Nanobody variants against an HMA domain-containing protein

The nanobody covers a surface of an HMA domain-containing protein that runs from a helix, across neighboring strands and out to acidic loops. Positive and negative side chains lie among a few hydrophobic ones.

The target sequence is: MKLFIYGTDIDTKKKEDSIRQLFNQDNNIINVSIDLEDVDNVLRIEATDITTEADIINKVKEKGFNCMELAD

The starting nanobody is: QVQLQESGGGLVQPGGSLRLSCAASGFTISDYDMYWVRQAPEKGLEWVSTIDSYDGTKYYKDSVKGRFTVSRDNAKNTLYLQMNSLKPEDAAQYYCAALRIIRGEFEEYRGQGTQVTVSS

Structure prediction before any mutation:
Amino acid sequence: MKLFIYGTDIDTKKKEDSIRQLFNQDNNIINVSIDLEDVDNVLRIEATDITTEADIINKVKEKGFNCMELAD
Amino acid sequence: QVQLQESGGGLVQPGGSLRLSCAASGFTISDYDMYWVRQAPEKGLEWVSTIDSYDGTKYYKDSVKGRFTVSRDNAKNTLYLQMNSLKPEDAAQYYCAALRIIRGEFEEYRGQGTQVTVSS
């Protein structure tokens, strides 16, 4: 099991619903959580071991959102 | 002390129904994303349904939509999963879980699970 944590521009409930719907179709995604009130709008994804960072980032970009690593 | 206790599992025939309960103590479930995951013997963990902390929006895995309903009773601090039209592929150990993000840290809890068996 892997954990992916990114800062994003997902700052509204509508954007959150969109990204949750996308990831909820993926059998390798165990949990999706977004902090809408955080300044970085942290996205936390728990996934199976076969999931890669590219898989996550590509899906987020597919919906028109950005991902950036926190702390740098 | 934090605890999540699942109950309501059992043996049911295909097409039958079960209602799972998850009683929480040590925290307030309305402050957390509450979700159900399941694990069959030959598979890894699989997400089933979530009710979020923001406004109670409900999400379902496509294979259970229209058959399963997640809900919560904040007064009883209890999460529910109503499972209708059960299929053999729904047989699994069902776990309830809670997640909250506070200032970049994650509070995460998971129960011990309750078994759902579907057989004719």

Numbering is sequential along each chain and follows no antibody scheme. However reasonable they look, the structures and binding effects here are computed, not measured. Each candidate is made from, and compared with, the best design so far, called the template. All mutations are in the binder.

What happens with E to S at position 108, in CDR3?

Result: Predicted affinity decreases sharply. E108 forms a salt bridge with target R44, despite the like charge of target E46 nearby. Serine is short and neutral, and the candidate cannot be placed reliably on the target, which suggests that the acid is useful here. The template stays.

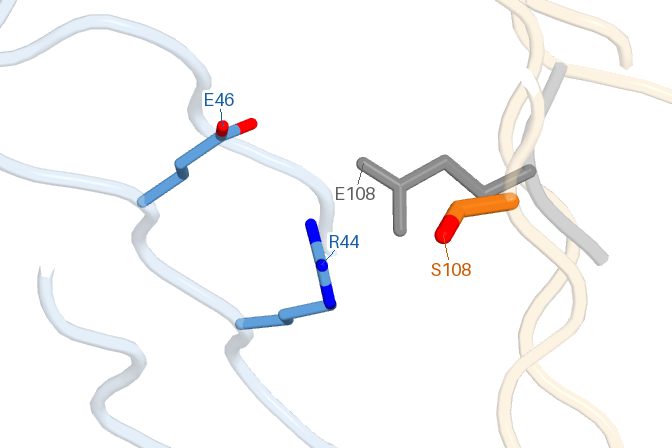
E to S at position 108, with the old side chain in gray, the new one in orange and target R44 and E46 in blue. The close-ups each come from a single predicted structure, whose polar contacts are dashed; only those that persist from model to model count as bonds in the text.

How does D to A at position 33, in CDR1, fare?

Result: The calculation strongly disfavors it. Binder D33 pairs with R20 on the target helix. Alanine's methyl group offers that arginine no charge partner, a likely reason why no dependable binding arrangement emerges. We keep D33.

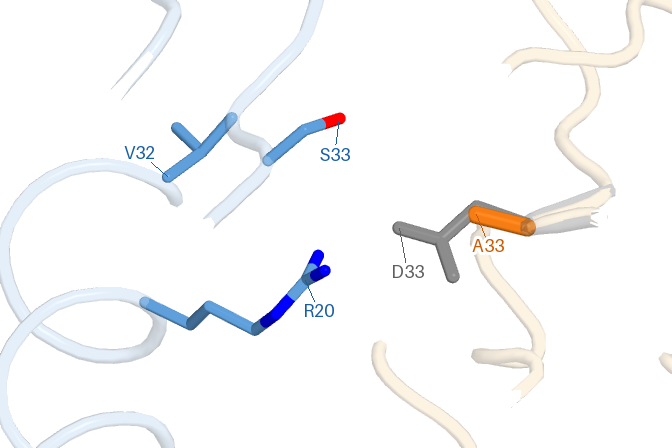
D to A at position 33, laid onto the template's pose, with target R20, V32 and S33.

What about D to R at position 55, in CDR2?

Result: This candidate is predicted to bind far worse. D55 makes a salt bridge with target K13, so arginine would probably turn attraction into repulsion. The modelled complex becomes uncertain, and D55 stays.

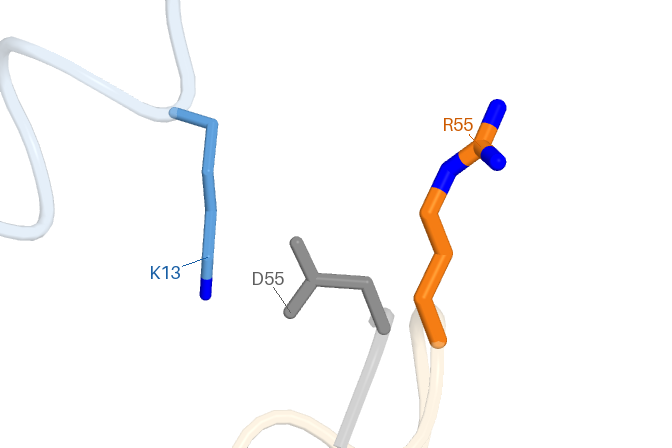
D to R at position 55, beside target K13.

What if D to S at position 55 is combined with L to Y at position 99, in CDR3?

Result: The pair comes out far behind in the prediction and is dropped. Serine gives up the charge facing target K13, while tyrosine puts a bulky ring where L99 rests against target R44. With no trustworthy placement and two mutations at once, we cannot divide the blame.

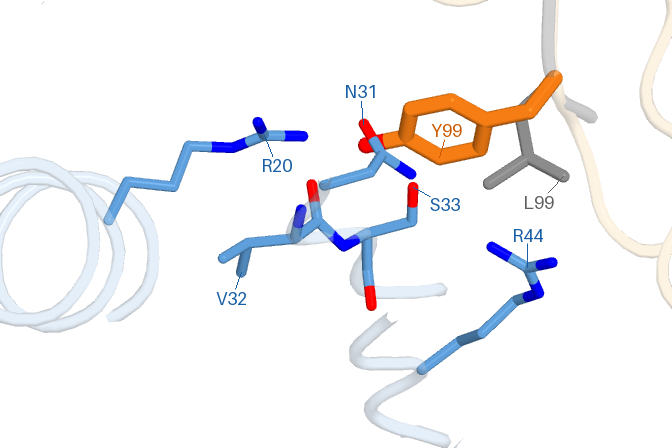
L to Y at position 99, laid onto the template's pose, with target R20, N31, S33 and R44.

What do you expect from G to R at position 104, in CDR3?

Result: Predicted affinity increases. Glycine makes no lasting contact, whereas arginine lies against target L70, hydrogen bonds to the backbone of target A71 and forms a salt bridge with target D72. Its length and charge appear to bring the end of the target chain within reach. This candidate becomes the template.

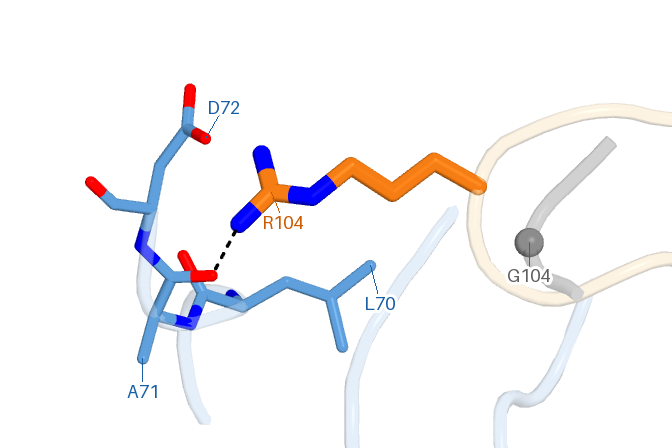
G to R at position 104, with target L70, A71 and D72.

Does Y to S at position 54, in CDR2, change anything?

Result: The mutation is predicted to be tolerated, with about the same affinity. The tyrosine ring sits against target K13 and L36, while serine hydrogen bonds to that lysine. A polar contact may offset the lost packing. The template keeps Y54.

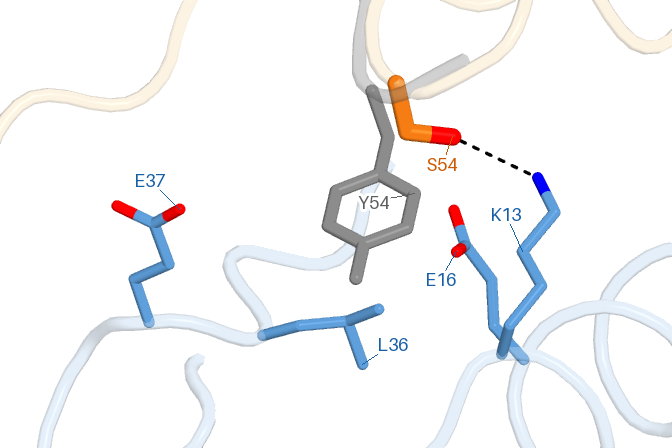
Y to S at position 54, with target K13, E16 and L36.

And Y to A at position 35, in CDR1?

Result: The prediction is about level, so the template is unchanged. Binder Y35 leans on target N31, which alanine only grazes. Binder L99 shifts from target R44 to N31, and binder R103 gains a backbone hydrogen bond to target D35. These gains may compensate, even though E108 loses its salt bridge to target R44. That bridge alone therefore may not explain the value of E108.

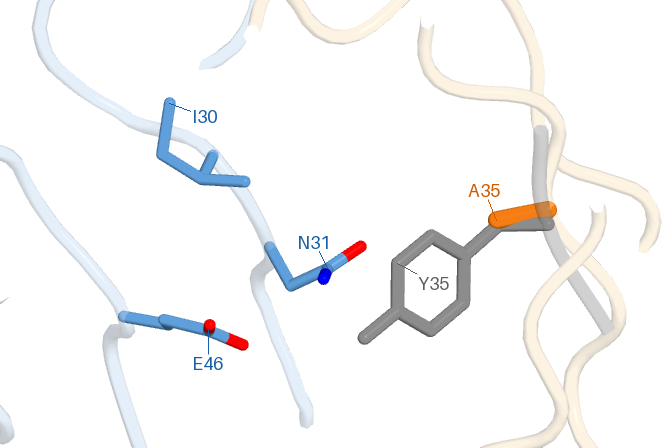
Y to A at position 35, with target I30, N31 and E46.

Where does R to H at position 103, in CDR3, leave us?

Result: It is favored by the calculation and joins the template. Arginine forms salt bridges with target D38 and D40 and a hydrogen bond to the backbone of target A71. Histidine instead hydrogen bonds to target D38 and nestles against D40, while binder I101 gains packing with target I34. The compact ring may fit this acidic loop better, so counting salt bridges can mislead.

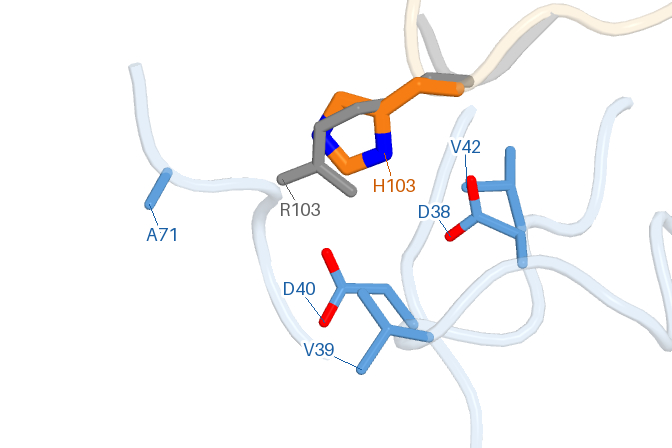
R to H at position 103, with target D38, D40 and A71.

What follows from H to V at position 103?

Result: Valine is predicted to be highly damaging, and H103 stays. It merely brushes target D38, with neither histidine's hydrogen bond nor its contact with target D40. Binder I101 also loses target I34, and R104 loses its salt bridge to target D72. A short, nonpolar side chain seems to suit this loop poorly and to unsettle its neighbors.

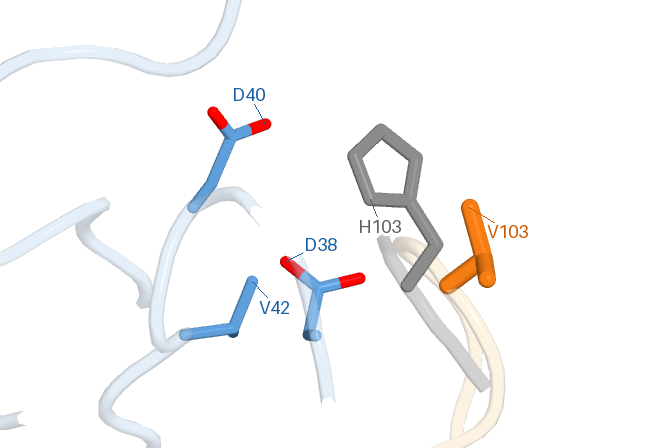
H to V at position 103, with target D38, D40 and V42.

How about L to G at position 99?

Result: Predicted affinity decreases, so we retain leucine. Glycine has no side chain to lay against target R44. Binder D33 also loses a hydrogen bond to target S33, and F106 loses contact with target I5, perhaps because CDR3 is less well supported.

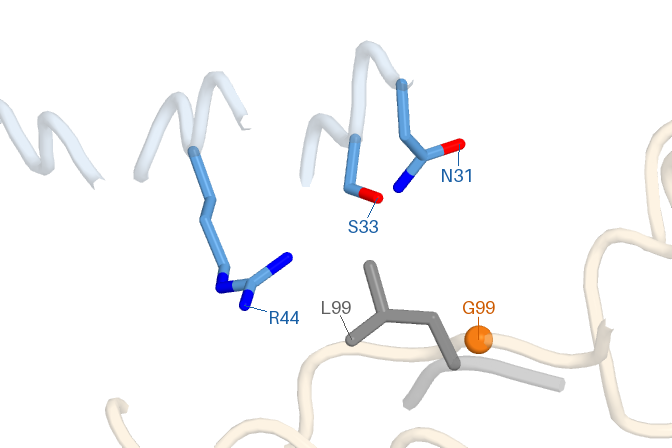
L to G at position 99, with target N31, S33 and R44.

What does L to I at position 99 do?

Result: Predicted binding is essentially unchanged. Isoleucine preserves the packing against target R44, although binder D33 loses its hydrogen bond to target S33 and I101 its contact with target I34. Either aliphatic side chain of this size seems adequate. L99 remains in the template.

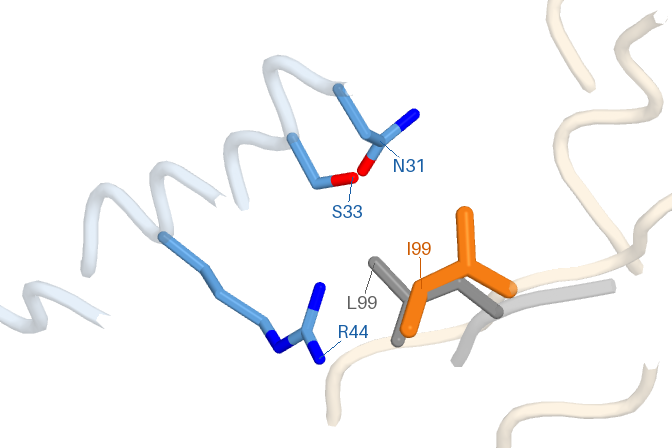
L to I at position 99, with target N31, S33 and R44.

How would you rank D to N at position 33?

Result: It falls far behind in the prediction and is set aside. Aspartate has a salt bridge to target R20 and a hydrogen bond to target S33. Asparagine is similar in shape and can still hydrogen bond, yet gives no convincing complex. That points to the negative charge as the important feature.

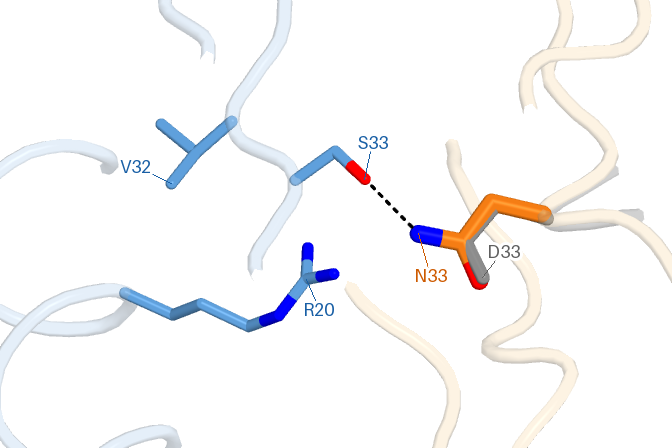
D to N at position 33, with target R20, V32 and S33.

What comes of T to N at position 57, in CDR2?

Result: The candidate is predicted to bind worse, and T57 stays. Threonine only skims target K13 in this template, whereas asparagine presses against it. The contacts do not explain the decline.

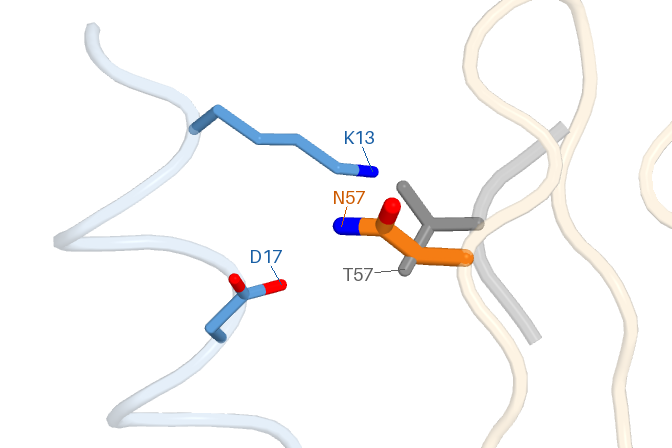
T to N at position 57, with target K13 and D17.

What if Y to S at position 54 comes with I to K at position 102, in CDR3?

Result: Together they are predicted to be advantageous, and both enter the template. S54 exchanges packing against target K13 and L36 for hydrogen bonds to target K13 and E16. I102 has no stable contact, and K102 just reaches target D35. Binder H103 gains a backbone hydrogen bond to that aspartate, while Y59 loses its hydrogen bond to target K13. Lysine may suit the acidic surroundings, but it is not tested alone, and serine's neutral result comes from an older template, so the credit belongs to the pair.

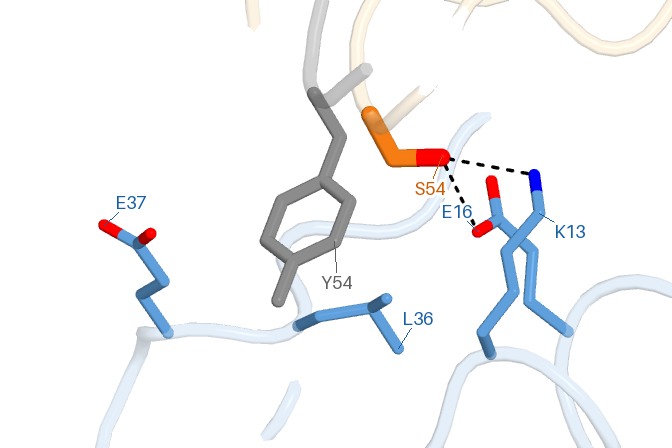
Y to S at position 54, with target K13, E16, L36 and E37.

What is the effect of R to N at position 104?

Result: The calculation heavily disfavors it, so R104 stays. In this template, arginine contacts target L70 and the backbone of A71, without the earlier salt bridge. Asparagine holds no lasting contact, probably because it is too short. Binder S54 also loses its hydrogen bond to target E16.

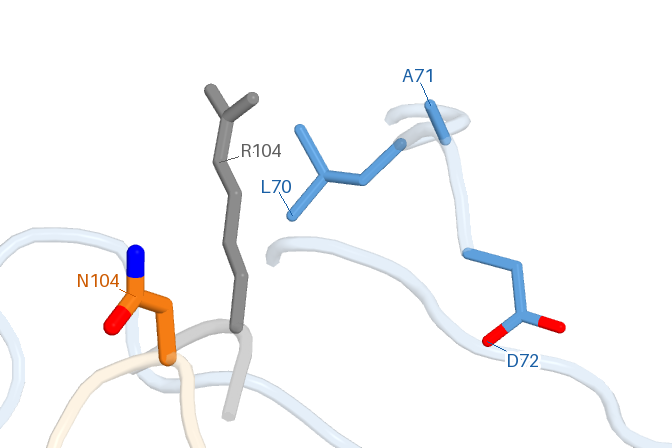
R to N at position 104, with target L70, A71 and D72.

And R to G at position 104?

Result: Predicted affinity decreases steeply. Glycine gives up target L70 and A71 and only grazes target D35 and D38. Binder D33 and S54 lose their hydrogen bonds to target S33 and E16, respectively, and D55 loses its packing against target K13. Arginine's reach may steady the wider interface, and we keep it.

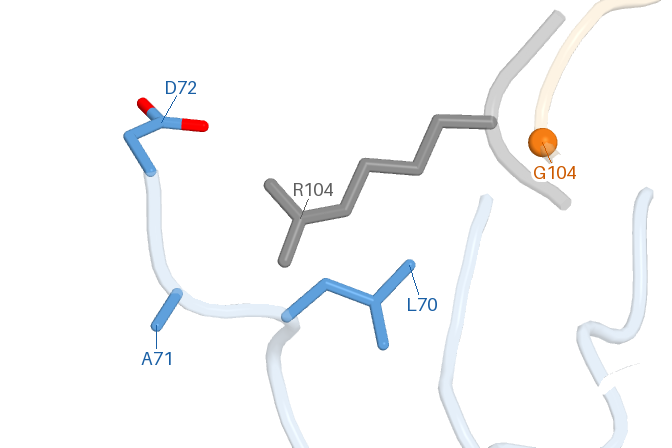
R to G at position 104, with target L70, A71 and D72.

How do H to N at position 103 and F to Q at position 106, both in CDR3, fare together?

Result: The candidate is predicted to bind much worse and is not kept. N103 lets go of target D35, D38 and D40. Q106 still lies against target R44 and adds a hydrogen bond to it, but lacks phenylalanine's hydrophobic contact with target I5. Among other shifts, binder R104 moves from target A71 to D38. Either mutation, or both, could be responsible.

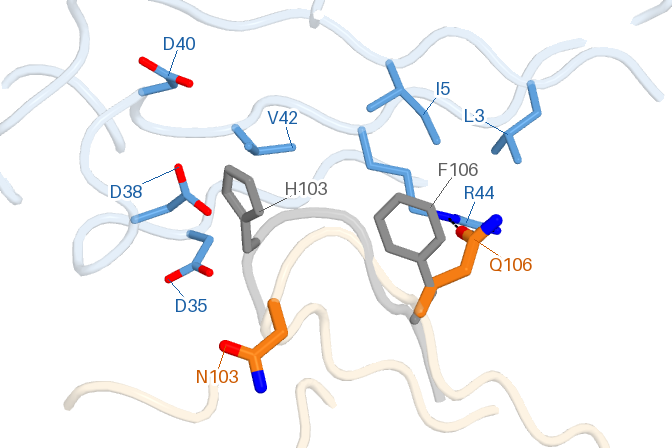
H to N at position 103 and F to Q at position 106, with target I5, D35, D38, D40 and R44.

What would you predict for D to L at position 33?

Result: Leucine is predicted to be severely damaging, and D33 stays. It can make neither the salt bridge to target R20 nor the side-chain hydrogen bond to target S33, and the binder's placement becomes unreliable. Hydrophobic bulk appears to be no substitute for charge.

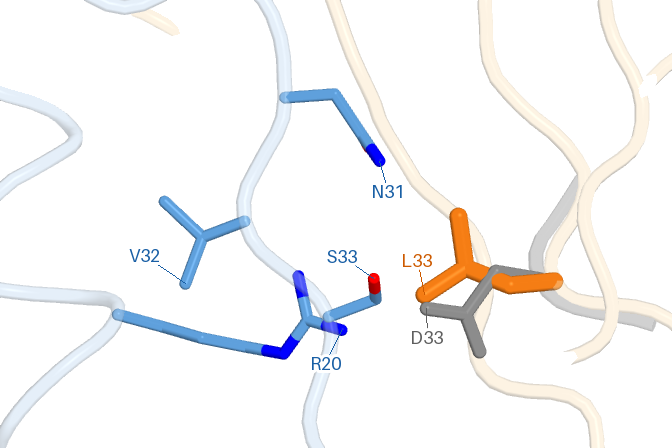
D to L at position 33, with target R20, N31 and S33.

What happens with E to K at position 108?

Result: It comes out far behind in the prediction, leaving the template as it is. Lysine might complement target E46, but it replaces the acidic partner of target R44 with a like charge, and no credible complex results. As with serine, losing the acid is a plausible cause.

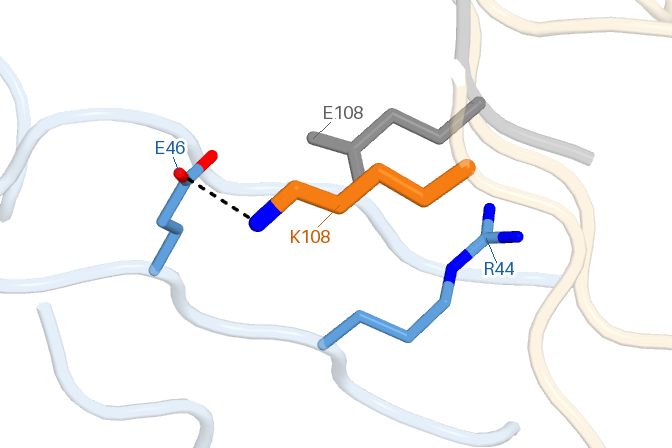
E to K at position 108, with target R44 and E46.

The best design overall carries Y to S at position 54, I to K at position 102, R to H at position 103 and G to R at position 104. It is predicted to bind far better than the start, and its interface is modelled with confidence.

Its sequence is: QVQLQESGGGLVQPGGSLRLSCAASGFTISDYDMYWVRQAPEKGLEWVSTIDSSDGTKYYKDSVKGRFTVSRDNAKNTLYLQMNSLKPEDAAQYYCAALRIKHREFEEYRGQGTQVTVSS

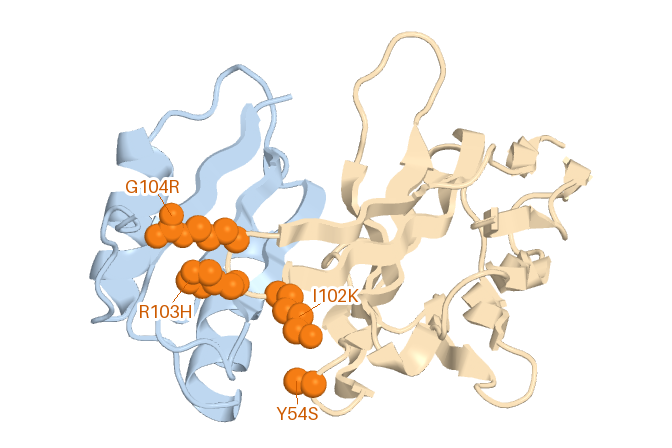
The whole final complex, with the target in pale blue, the binder in pale orange and the side chains that differ from the start as orange spheres.

So what does this target want from a binder? The predictions favor acids facing its basic residues: binder D33 at target R20, D55 at target K13 and E108 at target R44. In CDR3, they favor histidine at 103 against the target's D38 and D40 loop, a long arginine at 104 reaching target L70 and A71, and leucine or isoleucine at 99. Small, polar S54 and positive K102 are favored as a pair. Binder W47, Y59, I101 and F106 supply further packing in the model, though none is tested alone, while the ring at binder position 35 appears dispensable.

The predictions argue against neutralizing or reversing those acids, shortening the side chain at 104, or placing valine at 103, glycine at 99 or asparagine at 57. They favor side chains whose charge, reach and shape all suit the patch of target they face.